Scientist: The target is the BRCT domain of DNA ligase from Nitratidesulfovibrio vulgaris: AIVLPLQGLKVLFTGSLTRVGRTEAEDMARAAGANIASSVTKSLDLLVVGGKPGSKLEKARKLGIRVMEEADFFAMLASGVASVDASEAV

The starting binder is a nanobody, numbered sequentially along its chain: QVQLVESGGGLVQPGGSLRLSCAASGFTIDKYWMTWVRQAPGKGPEWIAVIYPNGITDRTDSTKGRFTISRDNAKNTLYLQMTSLKPEDTALYYCAKTDFSRGYSFYRGPGTQVTVSS

Structure prediction before any mutation:
Amino acid sequence: AIVLPLQGLKVLFTGSLTRVGRTEAEDMARAAGANIASSVTKSLDLLVVGGKPGSKLEKARKLGIRVMEEADFFAMLASGVASVDASEAV
Amino acid sequence: QVQLVESGGGLVQPGGSLRLSCAASGFTIDKYWMTWVRQAPGKGPEWIAVIYPNGITDRTDSTKGRFTISRDNAKNTLYLQMTSLKPEDTALYYCAKTDFSRGYSFYRGPGTQVTVSS
Repeated sequence: AIVLPLQGLKVLFTGSLTRVGRTEAEDMARAAGANIASSVTKSLDLLVVGGKPGSKLEKARKLGIRVMEEADFFAMLASGVASVDASEAV
Repeated sequence: QVQLVESGGGLVQPGGSLRLSCAASGFTIDKYWMTWVRQAPGKGPEWIAVIYPNGITDRTDSTKGRFTISRDNAKNTLYLQMTSLKPEDTALYYCAKTDFSRGYSFYRGPGTQVTVSS
């Protein structure tokens, strides 16, 4: 089966994004198979952080949620290099 | 029809420089996310640099700022300027095009070999 790079992952963006706007970033994540979360909970798979991420980063750390910087996240998607918690049917 | 063709690889001594080219056809490179990726023997692929449609670039920390992505939109060509090359940079280097507008799609070229050896 073919699996998108973020298939089934719950992703949340926080902080100031500088590469694309928030809506575009969310649309790109959805195109890659993700569901966009509304808050940091135990079920969140990935928090993508821009500048000045605030309390959501702290909460993610306390819950053990995976964190990626904005640049690494977009480079991963653009390069086709899957690296974060994606479950793949290989 | 989309096509990406890399060139500029070869054998180079440590400390040397190379400029890789990626000639694109069938699409306009400034409309898409373009990346350079490398894959060394026995290793998984590693992204090197990305240039966004708006012209902003990012590069992986592991190369310590030695590699720079750029593009020439008039020639529809992507570049990777490599300096201070080291043996661990030996790999197949390829460019890739990614599109998010009609779902996620990914296309890469066949690559050009870079070998850094004394």

How does it sit?

Colleague: All structures and binding effects here are computed predictions, not measurements. The binder's Trp33 in CDR1 and Phe100 and Tyr104 in CDR3 cover a largely nonpolar, helical face of the target. CDR2 meets target Arg19, while framework residues lie against target Ala75, Ser79 and Val81.

Scientist: What does the binder swap Y104M do?

Colleague: Tyr104 rests on target Leu4, Pro5, Ala32 and Leu77, and hydrogen-bonds to the backbones of Ala31 and Leu77. The mutant ranks worse than the start, which remains the reference, our best design so far. Methionine loses Leu4 and both bonds, probably explaining the drop.

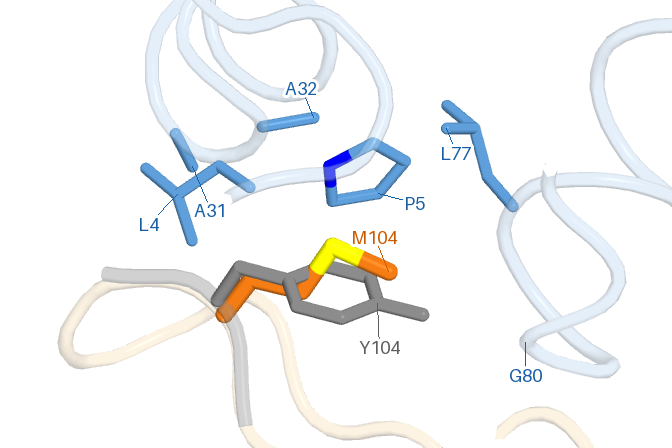
Y104M, old side chain gray and new orange, with target Leu4, Pro5, Ala31, Ala32 and Leu77 in blue. Dashes in these pictures mark polar contacts in a single prediction; only those that persist from model to model count as bonds in the text.

Scientist: And T57E, in CDR2?

Colleague: Thr57 has no steady contact with the target. Predicted affinity increases, making this mutant the reference. Glutamate has no steady partner either, so contacts don't explain the gain.

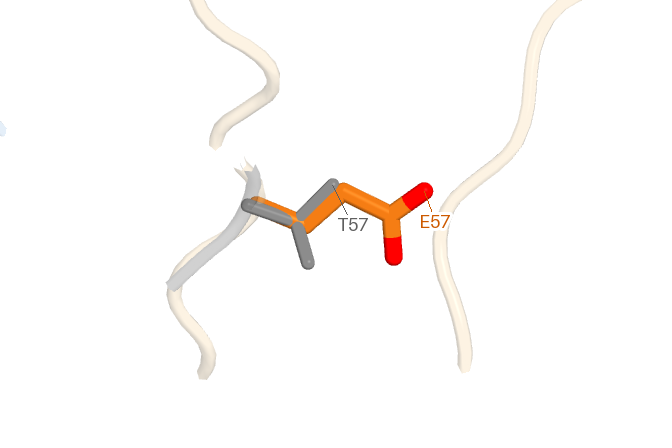
T57E, with no target residue close enough to draw.

Scientist: What about I56L next door?

Colleague: Ile56 lies against target Arg19. The mutant ranks about level and isn't kept. Leucine only grazes target Thr18 and Arg19, so snug packing here may matter little.

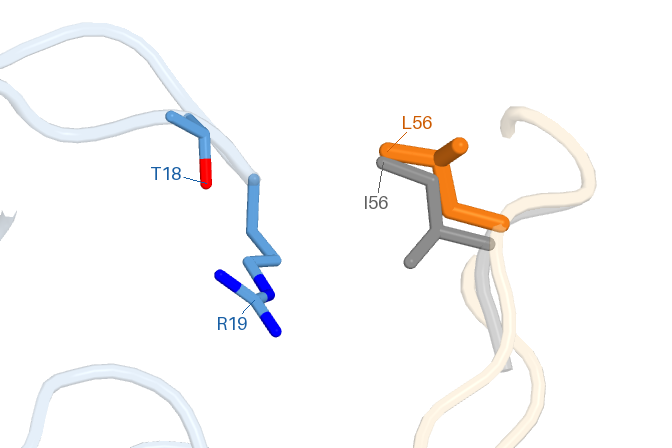
I56L beside target Thr18 and Arg19.

Scientist: Suppose W33Y and Y52I come together?

Colleague: Trp33 touches target Val20, Met28, Phe74 and Ala78, and Tyr52 in CDR2 touches Arg19 and Phe74. The pair is predicted to destabilize the complex greatly. Tyr33 keeps only Met28 and Ala78, and Ile52 only Arg19. Uncovering Phe74 may be costly, though neither swap can be blamed alone.

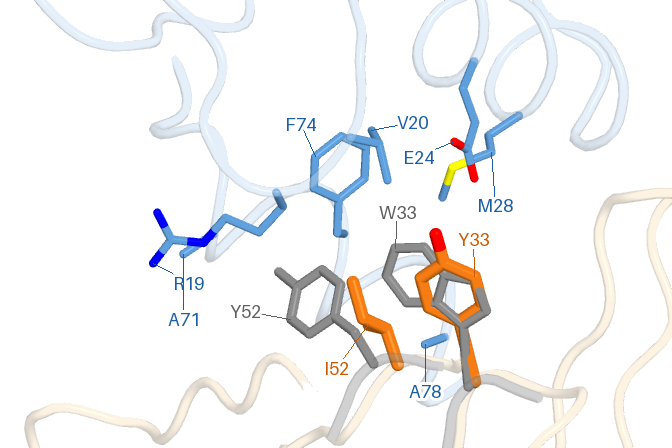
W33Y and Y52I with target Arg19, Val20, Met28, Phe74 and Ala78.

Scientist: And W33L by itself?

Colleague: It replaces the same tryptophan on that nonpolar patch. The mutant comes out ahead in the prediction and becomes the reference. Leucine retains target Phe74 and Ala78, and the hydrogen bond to Ala78's backbone passes from binder Thr98 to Thr35. A smaller hydrophobic side chain may let the surfaces settle together differently.

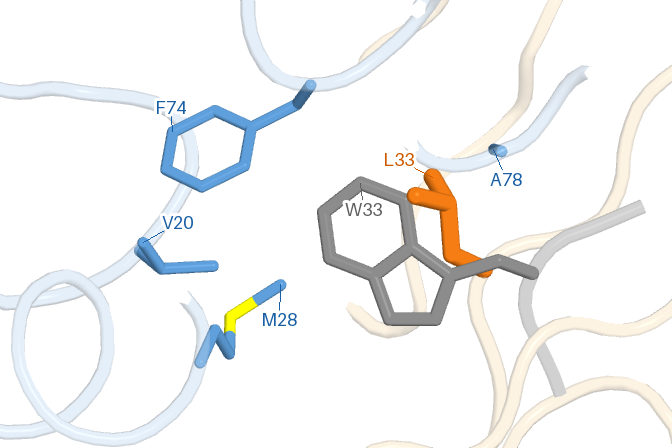
W33L with target Val20, Met28, Phe74 and Ala78.

Scientist: How about I56E with F106R?

Colleague: Ile56 contacts target Arg19, while Phe106 in CDR3 covers Ala78, Ser79 and Gly80. This mutant is predicted to bind more weakly. Glu56 still meets Arg19, without a salt bridge, and Arg106 leaves Ala78 but hydrogen-bonds to Ser79's backbone. Partly burying the new charges may cost more than it returns.

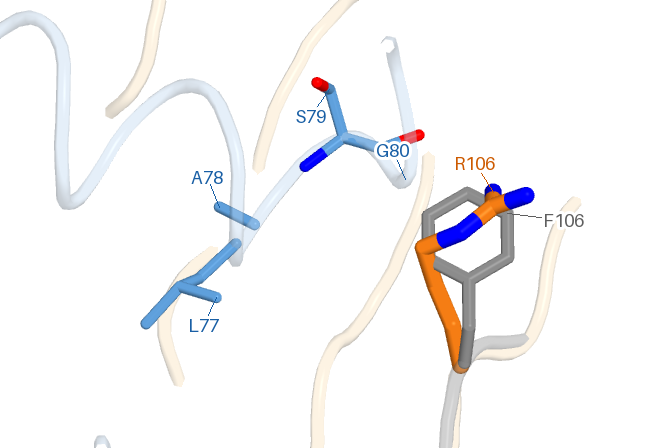
F106R with target Leu77, Ala78, Ser79 and Gly80.

Scientist: What do T98V and G103V do in CDR3?

Colleague: Thr98 sits on target Ala78, and Gly103 just brushes Ala31. Together the swaps are predicted to stabilize the complex, and both join the reference. Val98 stays on Ala78, and Val103 takes over target Leu4 from binder Tyr104. Binder Leu33 trades Ala78 for Met28, while framework Trp47 gains Ala78 and Ser79. Added nonpolar packing plausibly helps, but the credit can't be divided.

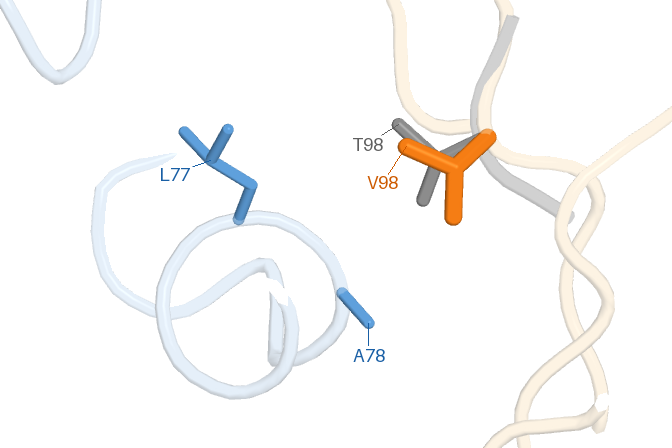
T98V beside target Leu77 and Ala78.

Scientist: And F100I?

Colleague: Phe100 nestles against target Met28, Ala31 and Leu77. Predicted affinity decreases sharply. Isoleucine reaches only Met28, which binder Leu33 no longer touches. The ring's breadth seems necessary to span this patch.

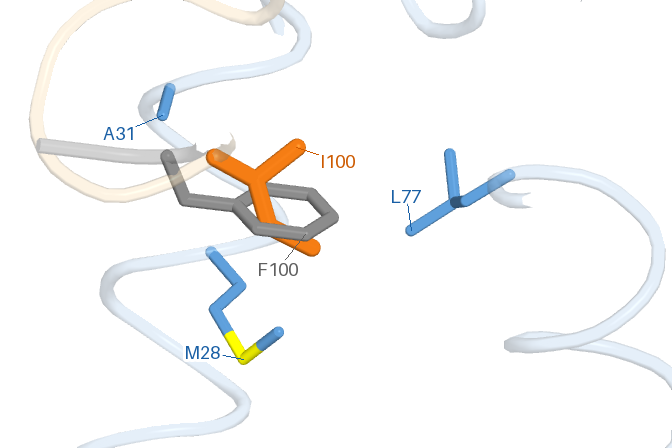
F100I with target Met28, Ala31 and Leu77.

Scientist: What happens with V98D?

Colleague: Val98 presses on target Ala78. The mutant ranks far worse, and its placement on the target is uncertain. Threonine and valine both fit here, so burying a charge against alanine is the likely problem.

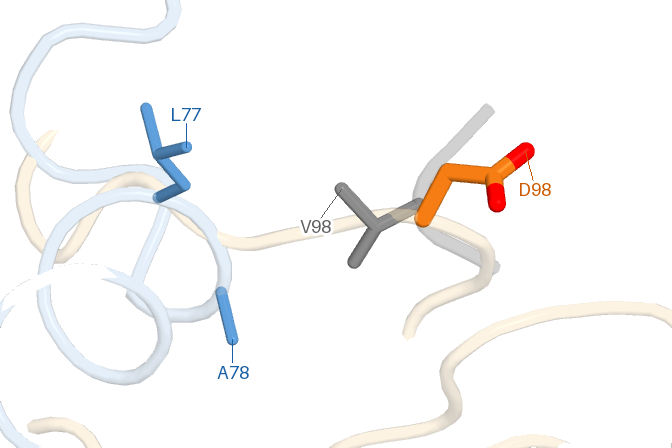
V98D laid onto the earlier design's pose, with target Leu77 and Ala78.

Scientist: And S105H, further along CDR3?

Colleague: Ser105 has no lasting target partner. Predicted affinity is essentially unchanged, so serine stays. Histidine finds no partner either, which probably explains the tie.

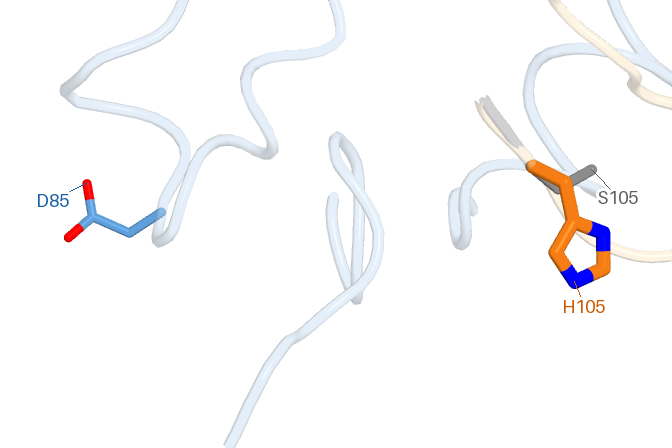
S105H near target Asp85.

Scientist: What about R102Y in the same loop?

Colleague: Arg102 only skims target Ala31. The mutant ties with the reference in the prediction and isn't adopted. Tyrosine skims Ala31 too, suggesting a peripheral position.

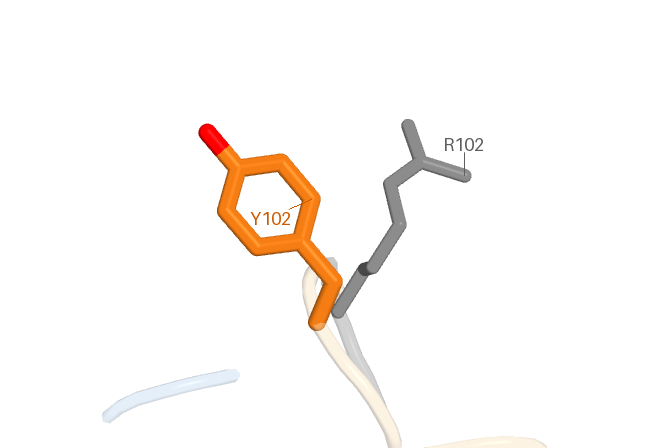
R102Y, with no target residue near enough to show.

Scientist: And S105N?

Colleague: Again the serine starts without a steady contact. The ranking hardly moves, and the reference stands. Asparagine also stays free of the target, apparently finding no use for its amide there.

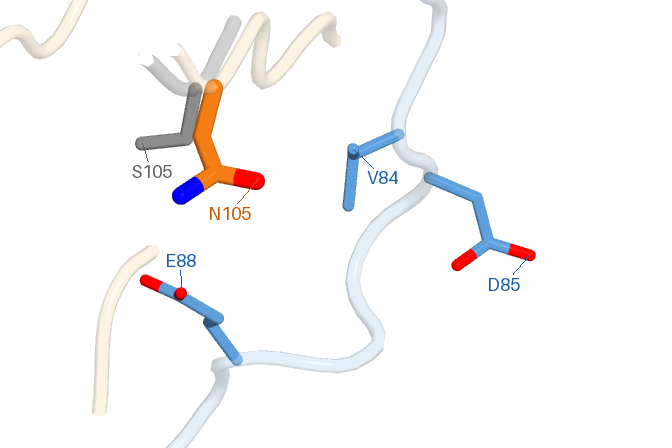
S105N near target Val84, Asp85 and Glu88.

Scientist: How does Y104V fare?

Colleague: Tyr104 now touches target Pro5, Ala32 and Leu77, and still bonds to the Ala31 and Leu77 backbones. The mutant comes out far behind in the prediction. Valine keeps Ala32 and the Ala31 bond but loses Pro5 and Leu77. The binder shifts, and its Thr35, Val50 and Val98 lose interactions with target Ala78. Taken with methionine, this suggests tyrosine's long ring and hydroxyl help anchor the loop.

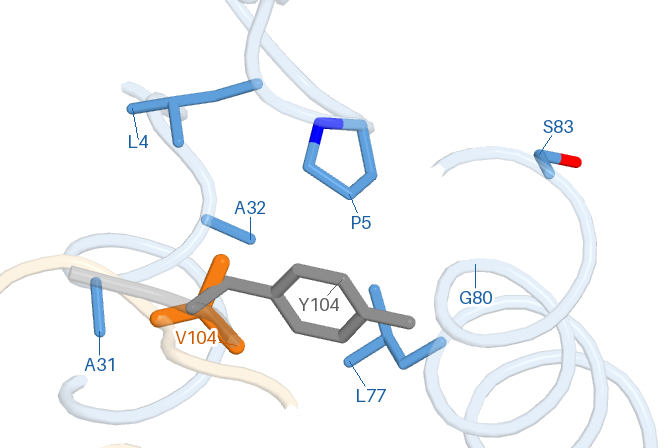
Y104V with target Leu4, Pro5, Ala31, Ala32 and Leu77.

Scientist: What about L33N with F106E?

Colleague: Leu33 touches target Met28, and Phe106 now lies along Ser79, Gly80 and Ser83. The mutant is predicted to bind far more weakly, with no reliable bound arrangement. Both swaps make hydrophobic contact residues polar, and either could be responsible.

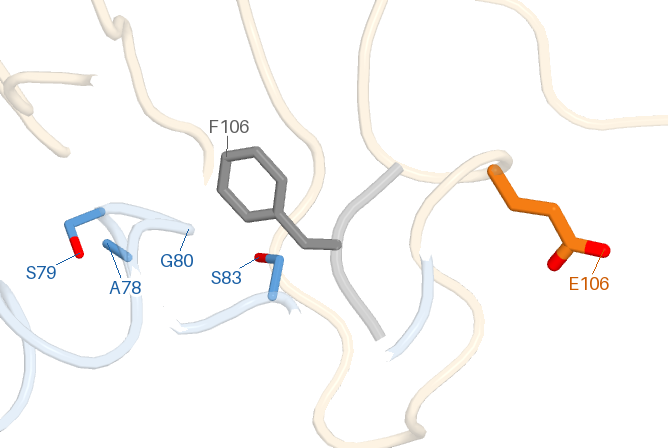
F106E laid onto the earlier design's pose, with target Ala78, Ser79, Gly80 and Ser83.

Scientist: And R102K?

Colleague: Arg102 has just that glancing contact with target Ala31. The mutant ranks about the same, so arginine remains. Lysine touches Ala31 as lightly, again suggesting that this side chain contributes little.

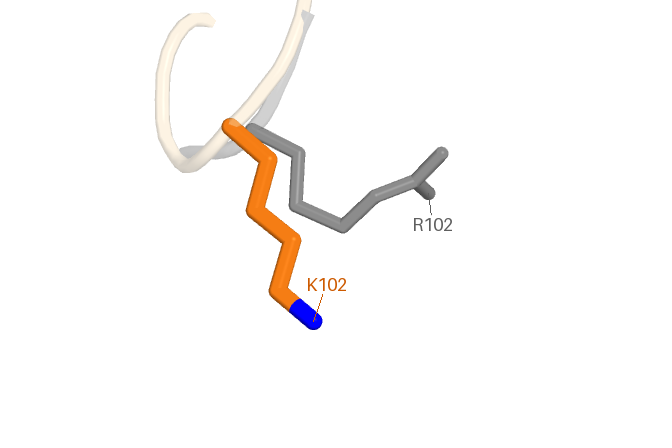
R102K, with no target residue within drawing range.

Scientist: Suppose I56E is paired with R102G?

Colleague: Ile56 now rests on target Thr18 and Arg19, while Arg102 grazes Ala31. Predicted affinity decreases. Glu56 loses Arg19 and scarcely reaches Thr18, and Gly102 still grazes Ala31. Since position 102 tolerates other swaps, glutamate is the likelier cause, though glycine could loosen CDR3.

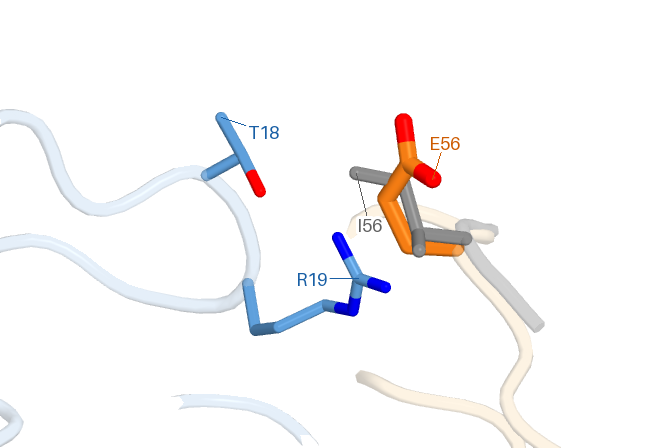
I56E beside target Thr18 and Arg19.

Scientist: What do Y52I and D58G do?

Colleague: Tyr52 lies against target Arg19 and Phe74, and binder Asp58 forms a salt bridge with that arginine. The swaps are predicted to destabilize the complex severely, leaving no trustworthy pose. Removing both ring and charge probably weakens the hold on Arg19, but their shares are unknown.

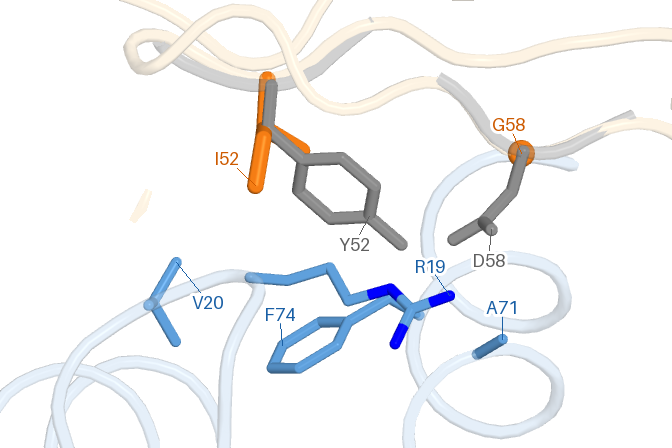
Y52I and D58G laid onto the earlier design's pose, with target Arg19, Val20, Ala71 and Phe74.

Scientist: And Y52L with N54I?

Colleague: Tyr52 has those same partners, and binder Asn54 hydrogen-bonds to the backbones of target Thr18 and Arg19. The mutant ranks far worse, and its contacts can't be assigned with confidence. Isoleucine's side chain cannot make those bonds and leucine lacks the flat ring, so either loss might matter.

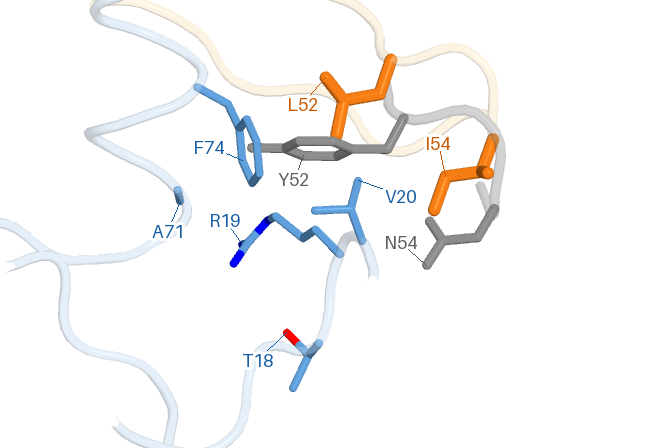
Y52L and N54I with target Thr18, Arg19, Val20, Ala71 and Phe74.

Scientist: Which design is best overall?

Colleague: The one carrying T57E, W33L, T98V and G103V, which ranks far better than the start and has a confidently predicted interface: QVQLVESGGGLVQPGGSLRLSCAASGFTIDKYLMTWVRQAPGKGPEWIAVIYPNGIEDRTDSTKGRFTISRDNAKNTLYLQMTSLKPEDTALYYCAKVDFSRVYSFYRGPGTQVTVSS

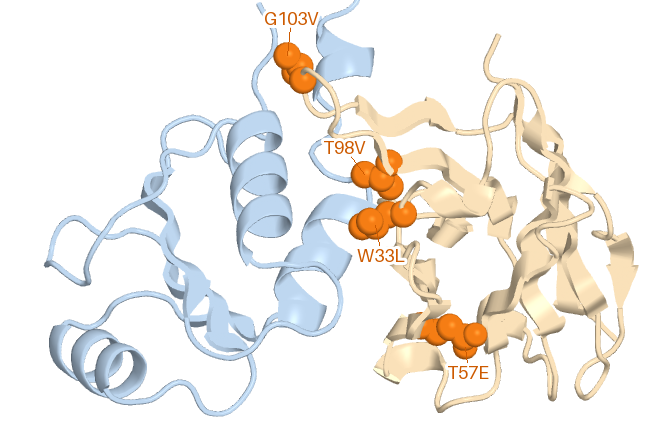
The final complex, target pale blue and binder pale orange, with side chains that differ from the start as orange spheres.

Scientist: So what does this target want from a binder?

Colleague: The predictions most clearly favor aromatics in CDR3: Phe100 across target Met28, Ala31 and Leu77, and Tyr104 on Pro5, Ala32 and Leu77 with its hydrogen bonds. They also favor compact hydrophobic residues, namely Leu33 near target Met28 and, as a pair, Val98 on Ala78 and Val103 on Leu4.

Around target Arg19, they favor keeping the binder's Tyr52 ring, Asn54 amide, Asp58 charge and a nonpolar residue at 56, and along target Ser79 and Gly80, binder Phe106. That evidence comes mostly from paired swaps. Binder Glu57 is preferred for no visible reason, while positions 102 and 105 tolerate the single swaps tried.

They argue against shrinking the aromatics at binder positions 52, 100 and 104, against aspartate at 98 and, less certainly, against charges at 56 or 106 or a small polar residue at 33.